The surface of Colicin-D covered by this nanobody was largely helical, bordered by loops and rich in acidic side chains. Structures and outcomes alike were computed, so every change in binding described here is a prediction rather than a measurement.

The target sequence was: MSMDLINLARRFSNSVVSAEAFADTYIAQWSNERDTDRLKHDETNISECASSIFVLADSFNPDANRRESELDEKHLKLEVQSTLRKFNLD

The starting nanobody was: EVQLVESGGGVVQPGGSLRLSCAASGFTVSSYAMYWYRQAAGIERELIATIFRSGSTDYVDSVKGRFTISRDNSENTMYLQMNSLRAEDTGLYYCARYIRGGGGDFYWGQGTLVTVSS

Folding the sequences together gives this model.
């Protein structure tokens, strides 16, 4: 359920989980919910927030060879925090 | 070129065990989170197990305590040990690696068939 994804993002925002564990877990859960058609059952606000955060997780690269379009841990955290606030889910 | 090749599927009685292998080429298995999915006839593929870059693991409730995901970095291979198999475990099992920046896409193997028959 997308609220589980929001709670995972909150834990990352509060530094309870590492950026790598967050991104790997988020991508797996989001993809599974998409593939089992469960994303359609969430309220629009929650669904939009979860999809926005997926794009951020998808762009995360922990390695120093990251491309210009990719996020490091610090920027990933700032963007996730900003997104949660934008949707009033922080 | 990234390739994933599953093997080890077969026919087994309820309560039996199987060990699946996912041989990887084109990347190092320890550098990525890797996944096992299964697909029963007529339904969507479902995620069942994850091994993270750190080596820590996660499982869906239906397999927790019965299945163990692992990897052997020297063989560049991921495994799924399946114990206490049940009829509902029947299906096509895939290993997968996420495509960074791919918008939700994964590299998939061809799948290996597991049949649990009474």
């Amino acid at each position: 359920m997308s609220m589980d994804l929001i709670n995972l993002a909150r834990r990352f925002s509060n530094s309870v989980v590492s950026a790598e564990a967050f991104a790997d877990t988020y991508i797996a859960q989001w993809s599974n919910e998409r593939d089992t058609d469960r994303l359609k059952h969430d309220e629009t606000n929650i669904s939009e927030c979860a999809s926005s955060i997926f794009v951020l997780a998808d762009s995360f690269n922990p390695d120093a060879n990251r491309r210009e379009s990719e996020l490091d841990e610090k920027h990933l955290k700032l963007e996730v925090q900003s997104t949660l606030r934008k949707f009033n889910l922080d | 070129e990234v390739q994933l090749v599953e093997s080890g599927g077969g026919v087994v009685q309820p309560g039996g065990s199987l060990r699946l292998s996912c041989a990887a080429s084109g990347f190092t298995v320890s550098s990525y989170a890797m996944y096992w999915y299964r697909q029963a006839a007529g339904i969507e593929r479902e995620l069942i197990a994850t091994i993270f870059r750190s080596g820590s693991t996660d499982y869906v409730d239906s397999v927790k305590g019965r299945f163990t995901i692992s990897r052997d970095n020297s063989e560049n291979t991921m495994y799924l040990q399946m114990n206490s198999l049940r009829a509902e475990d029947t299906g096509l099992y895939y290993c997968a690696r996420y495509i960074r920046g791919g918008g939700g896409d994964f590299y998939w193997g061809q799948g290996t068939l597991v049949t649990v028959s009474s």

Numbering runs sequentially along each chain, without an antibody scheme. Initially, the binder's CDR1 and CDR2 loops lay around target Asp24, while CDR3 gathered around target Asp58. Each design was made from, and compared with, the best so far, termed the parent.

Modelling Arg100Pro suggested poorer binding. The CDR3 arginine had packed against and hydrogen-bonded to target Asn61. Proline cannot donate such a bond and restricts the backbone, but without a reliable model of the complex either explanation remained an inference.

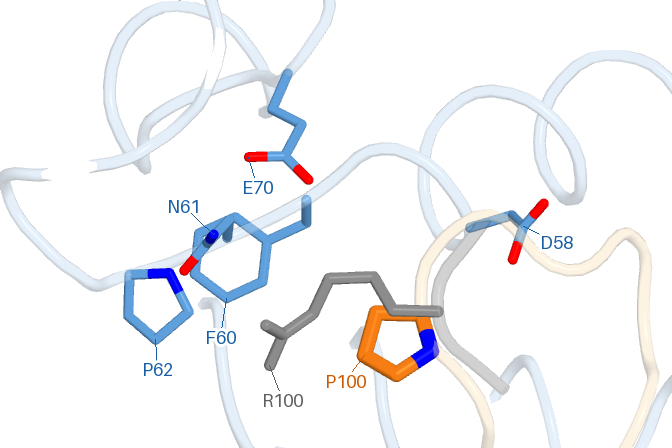
Arg100Pro near target Asp58, Phe60 and Asn61, with the old side chain gray, the new one orange and target residues blue. In every panel, a dashed line is a polar contact in that particular model; a bond that most other predictions lack is treated as absent in the text.

With Ala33Ser+Gly101His+Gly104Lys, predicted affinity fell. Binder Ala33 had rested on target Asp24, and the backbones of Gly101 and Gly104 had bonded to target Asp58 and Arg34, respectively. The design could not be placed confidently, and no single edit could be blamed.

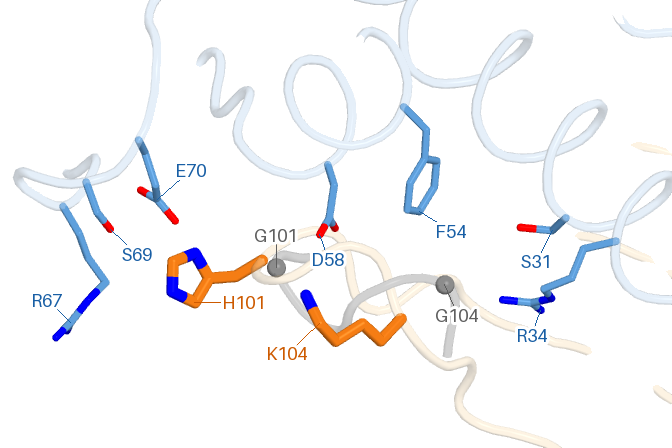
Gly101His+Gly104Lys laid onto the parent's pose, near target Ser31, Arg34 and Asp58.

Phe106Leu amounted to a predicted loss for binding. The CDR3 ring had lain against target Ser31. Leucine perhaps covered this helix less well than a flat ring, although its placement was uncertain.

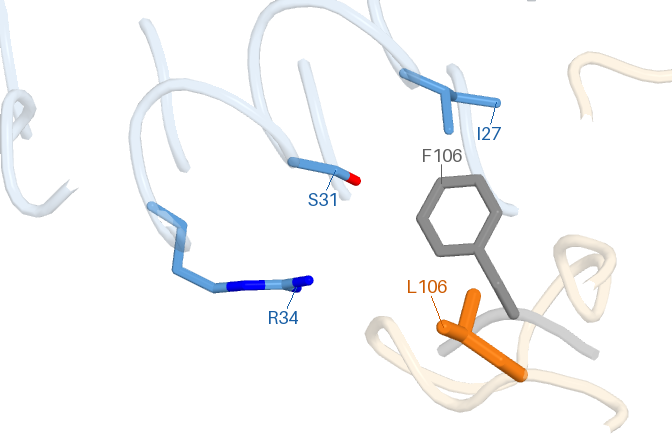
Phe106Leu beside target Ile27, Ser31 and Arg34.

The binder bearing Ala33Tyr+Phe52Trp+Arg100Gln was predicted to engage the target less tightly than the parent. Binder Ala33 and Phe52 had both met target Asp24, where larger rings may have caused crowding, and the arginine that bonded to target Asn61 was gone. No dependable pose distinguished these possibilities.

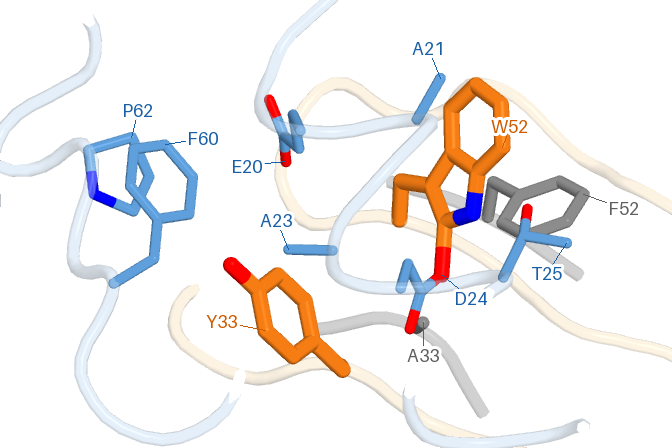
Ala33Tyr+Phe52Trp near target Ala21, Asp24 and Thr25.

Computed binding after Thr50Tyr+Gly101Tyr was worse than that of the parent. Binder Thr50 had made no lasting contact, whereas Gly101 had held target Asp58 through its backbone. Where the tyrosines lay was unresolved, leaving the loss unexplained.

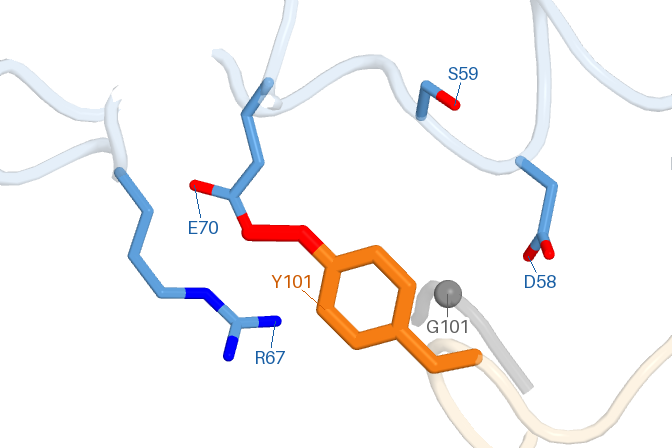
Gly101Tyr near target Asp58, Ser59, Arg67 and Glu70.

Modelling Arg53Ser pointed to weaker binding. This CDR2 arginine had formed salt bridges with target Glu20 and Asp63. The new pose was uncertain, but a short, neutral serine presumably forfeited the attraction to that acidic patch.

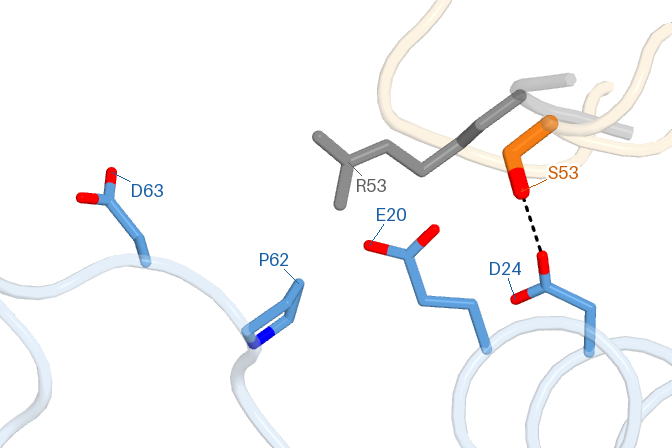
Arg53Ser near target Glu20 and Asp63.

With Arg100Met, expected affinity dropped. Methionine retained much of arginine's length but lacked its charge and the donor groups suited to target Asn61. As with proline, lost polar character was a plausible cause, though no trustworthy complex emerged.

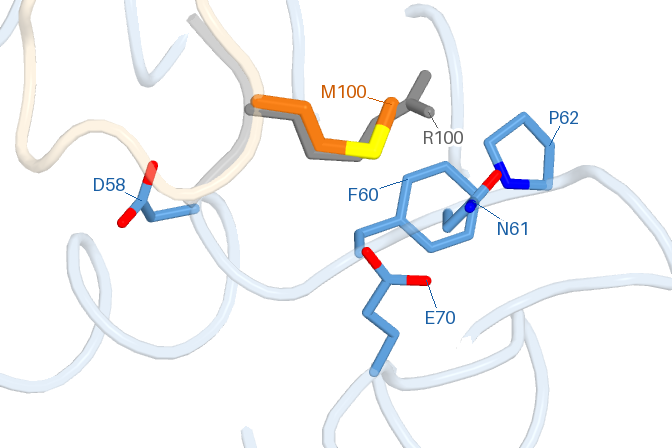
Arg100Met beside target Phe60, Asn61 and Pro62.

Tyr35His+Gly101Val was, by prediction, a setback for binding. In CDR1, Tyr35 had bonded to the backbone of target Asp24 and packed against Ala28. Histidine has a shorter reach, and branched valine may have disturbed the loop at target Asp58, but the geometry was too doubtful to tell.

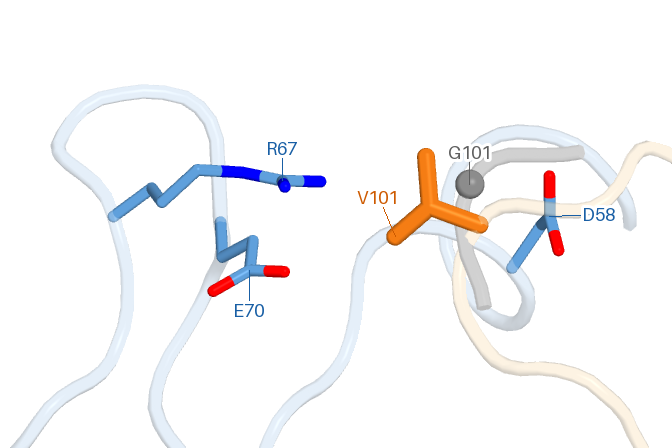
Gly101Val near target Asp58, Arg67 and Glu70.

The binder bearing Gly102Ser was predicted to hold the target more tightly, and it became the parent. The glycine's backbone had bonded to target Asp58, which the serine only grazed. The contacts therefore did not explain the gain; reduced CDR3 flexibility was one possibility.

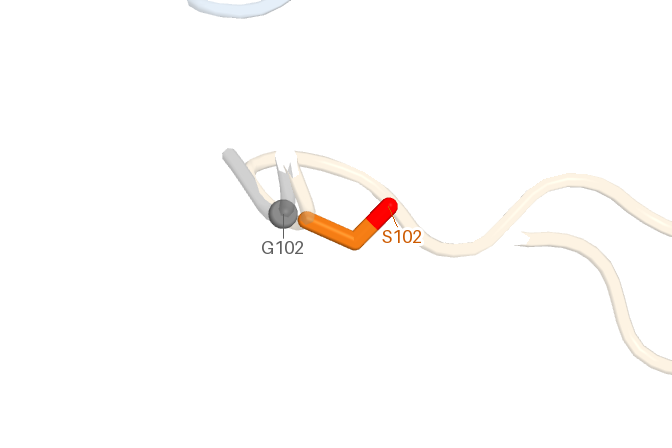
Gly102Ser, with no target residue close enough to be drawn.

Predicted binding after Gly104Asn was far worse than that of the new parent. The glycine had offered a backbone hydrogen bond to target Arg34. Asparagine may have unsettled this turn as it lay in this parent, although no credible bound arrangement was obtained.

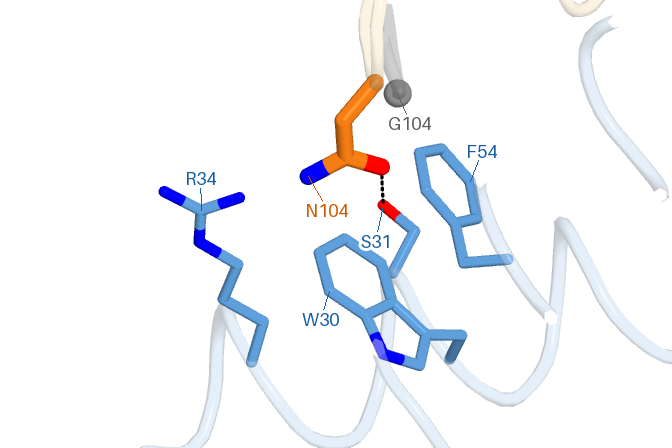
Gly104Asn among target Trp30, Ser31, Arg34 and Phe54.

Modelling Tyr35Val+Phe52Ser suggested better binding, and both edits were carried forward. Binder Val35 still touched target Ala28 but gave up the bond to the Asp24 backbone. Where Phe52 had leaned on target Ala21 and Asp24, Ser52 hydrogen-bonded to Asp24 and to the backbone of Glu20. A small hydroxyl plausibly suited this acidic stretch better than a nonpolar ring, though the edits were not tested separately.

The wider interface also shifted. In the binder's framework, Tyr37 bonded to the backbone of target Ala28, Glu44 met target Arg38, and Arg45 bonded to target Asn32. Meanwhile, binder Arg53 lost its salt bridge to target Glu20, Arg100 its packing on target Asn61, and Gly101 its bond to target Asp58.

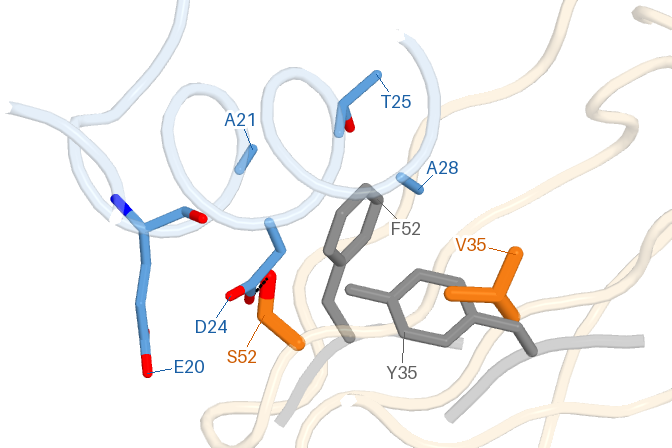
Tyr35Val+Phe52Ser beside target Glu20, Asp24 and Ala28.

With Ser52Phe+Tyr98Met, predicted affinity fell steeply. The restored phenylalanine traded the serine's hydrogen bonds for packing on target Ala21 and Asp24, and neighbouring binder residues Thr50 and Ser54 lost bonds to target Thr25 and Glu20. In CDR3, Met98 lay against target Asp24 and Ile27 without the tyrosine's bond to target Asp58. Salt bridges gained by binder Arg53 and Arg100 apparently did not compensate, and either edit could have been responsible.

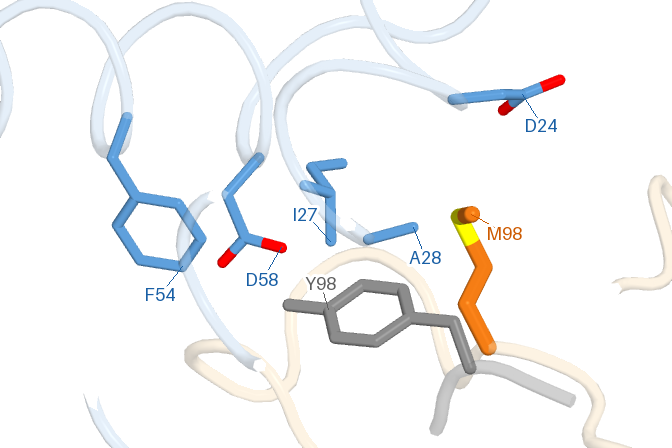
Tyr98Met among target Asp24, Ile27, Phe54 and Asp58.

Gly101Tyr+Gly104Tyr made little difference to computed binding, and the parent was retained. Binder Tyr101 merely brushed target Asp58, Phe60 and Glu70, while Tyr104 exchanged backbone bonds to target Ser31 and Arg34 for a bond to target Asp58. Binder Tyr98 lost its own bond to that aspartate, and Asp105 its salt bridge to target Arg34. Gains and losses seemingly balanced, and this parent tolerated large rings in place of both glycines.

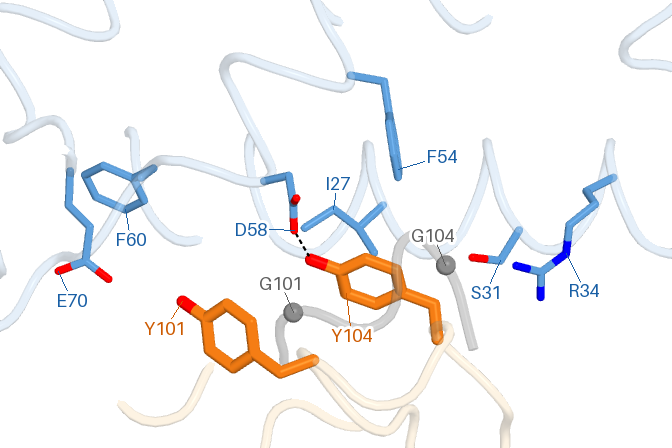
Gly101Tyr+Gly104Tyr near target Ser31, Arg34, Asp58 and Phe60.

The binder bearing Asp105Thr was expected to engage the target less tightly than the parent. The CDR3 aspartate had paired with target Arg34, whereas neutral threonine found no steady partner, and adjacent Gly104 lost its bond to target Ser31. Removal of the charge pair was the simplest interpretation.

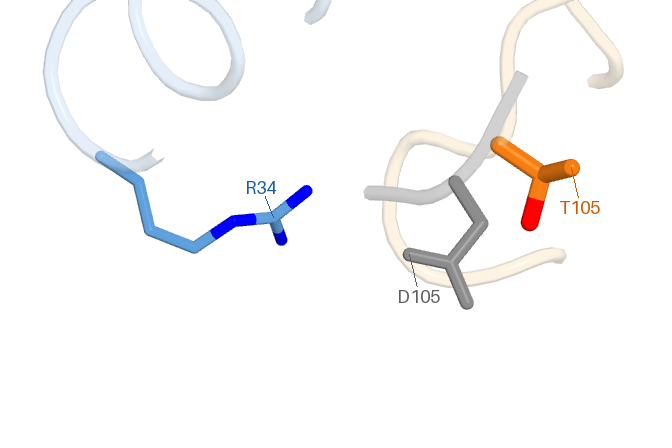
Asp105Thr beside target Arg34.

Modelled binding after Arg100Glu+Gly101Pro was far worse than that of the parent. Binder Arg100 had only skimmed target Asp58 and Phe60, and Gly101 had no persistent contact, so lost contacts explained little. Repulsion between acids or a loop distorted by proline might have been responsible, but the binder could not be positioned with confidence.

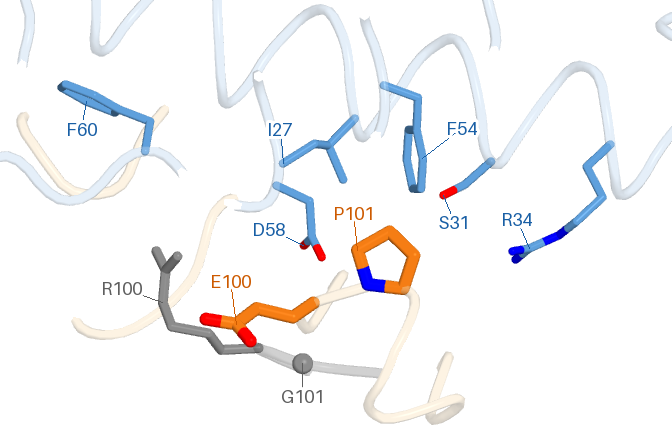
Arg100Glu+Gly101Pro near target Phe54, Asp58 and Phe60.

Modelling Val35Tyr+Tyr98Met+Asp105Thr indicated better binding, and this design became the parent. Binder Tyr35 recovered its bond to the backbone of target Asp24 and packed against both Asp24 and Ala28. Met98 kept a nonpolar contact with target Ile27 but released target Asp58, and Thr105 again gave up the salt bridge to target Arg34. In CDR2, Thr50 gained packing on target Asp24 and Arg53 a backbone bond to target Glu20, while framework Tyr37 and Glu44 lost polar contacts.

Since Asp105Thr alone had been unfavourable, the returning tyrosine was a plausible source of the gain, although no design isolated it. The tolerance of Met98 here also suggested that the earlier steep loss owed much to removing Ser52.

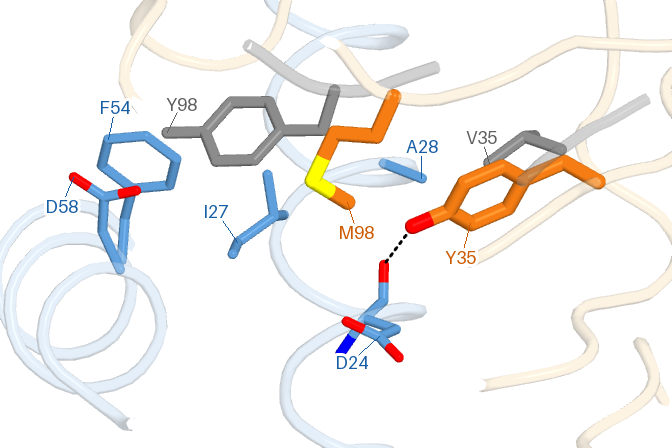
Val35Tyr+Tyr98Met among target Asp24, Ile27, Ala28 and Asp58.

With Tyr35Asn+Thr50Ile, predicted affinity declined. The shorter Asn35 scarcely reached target Ala28, and Ile50 stayed against target Asp24 but lacked the hydroxyl for bonding to Thr25. Binder Ser52 and Arg53 also lost hydrogen bonds to target Glu20. Both edits may have loosened the polar network along the helix, and neither was kept.

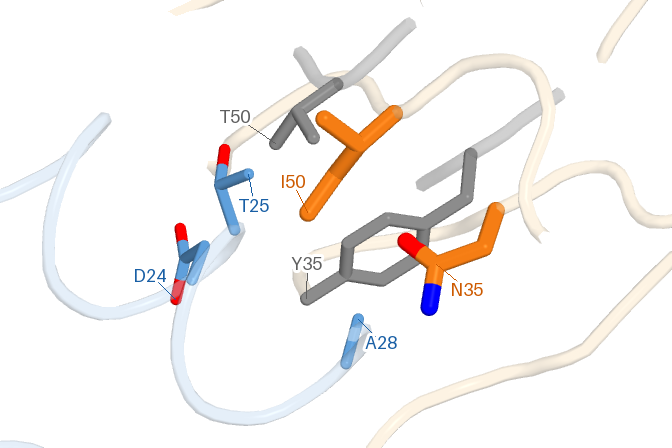
Tyr35Asn+Thr50Ile beside target Asp24, Thr25 and Ala28.

The best design overall carried Phe52Ser+Tyr98Met+Gly102Ser+Asp105Thr, with position 35 returned to tyrosine. It was predicted to bind far better than the starting nanobody, through a confidently modelled interface.

Its sequence was: EVQLVESGGGVVQPGGSLRLSCAASGFTVSSYAMYWYRQAAGIERELIATISRSGSTDYVDSVKGRFTISRDNSENTMYLQMNSLRAEDTGLYYCARMIRGSGGTFYWGQGTLVTVSS

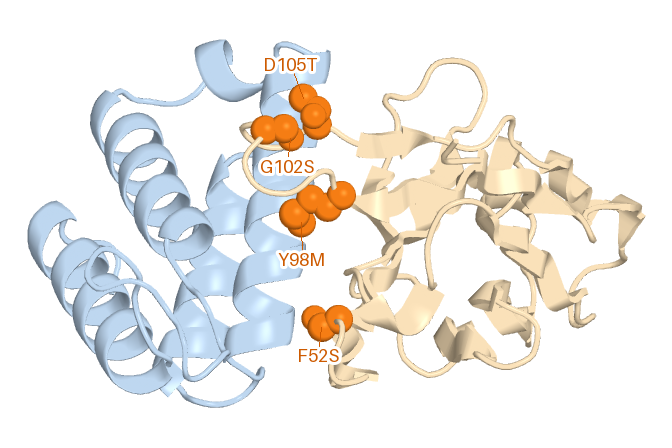
The final complex, with the target pale blue, the binder pale orange and side chains that differ from the start as orange spheres.

Taken together, the predictions favoured a binder that lined the target helix from Glu20 to Asn32 with hydrogen bonds and modest nonpolar packing. In CDR2, this meant small hydroxyl side chains, Thr50, Ser52 and Ser54, facing target Glu20, Asp24 and Thr25, with a positive Arg53 for target Asp63 and the binder's own Asp58 opposite target Arg11. Alongside Ser52, the best design placed a long, hydrogen-bonding Tyr35 across target Asp24 and Ala28. Binder Met98 and Phe106 supplied nonpolar cover for target Ile27 and Ala28, framework Tyr37 and Arg45 met target Asn32, and the backbone of Gly103 and Gly104 held target Arg34.

The predictions disfavoured removing the arginines at binder positions 53 and 100, leucine at 106 and asparagine at 104. Less certainly, because the edits came in groups, they disfavoured a bulky ring at 52 and histidine or asparagine at 35. These preferences depended on context, since an edit that weakened predicted binding alone, Asp105Thr, still formed part of the best combination.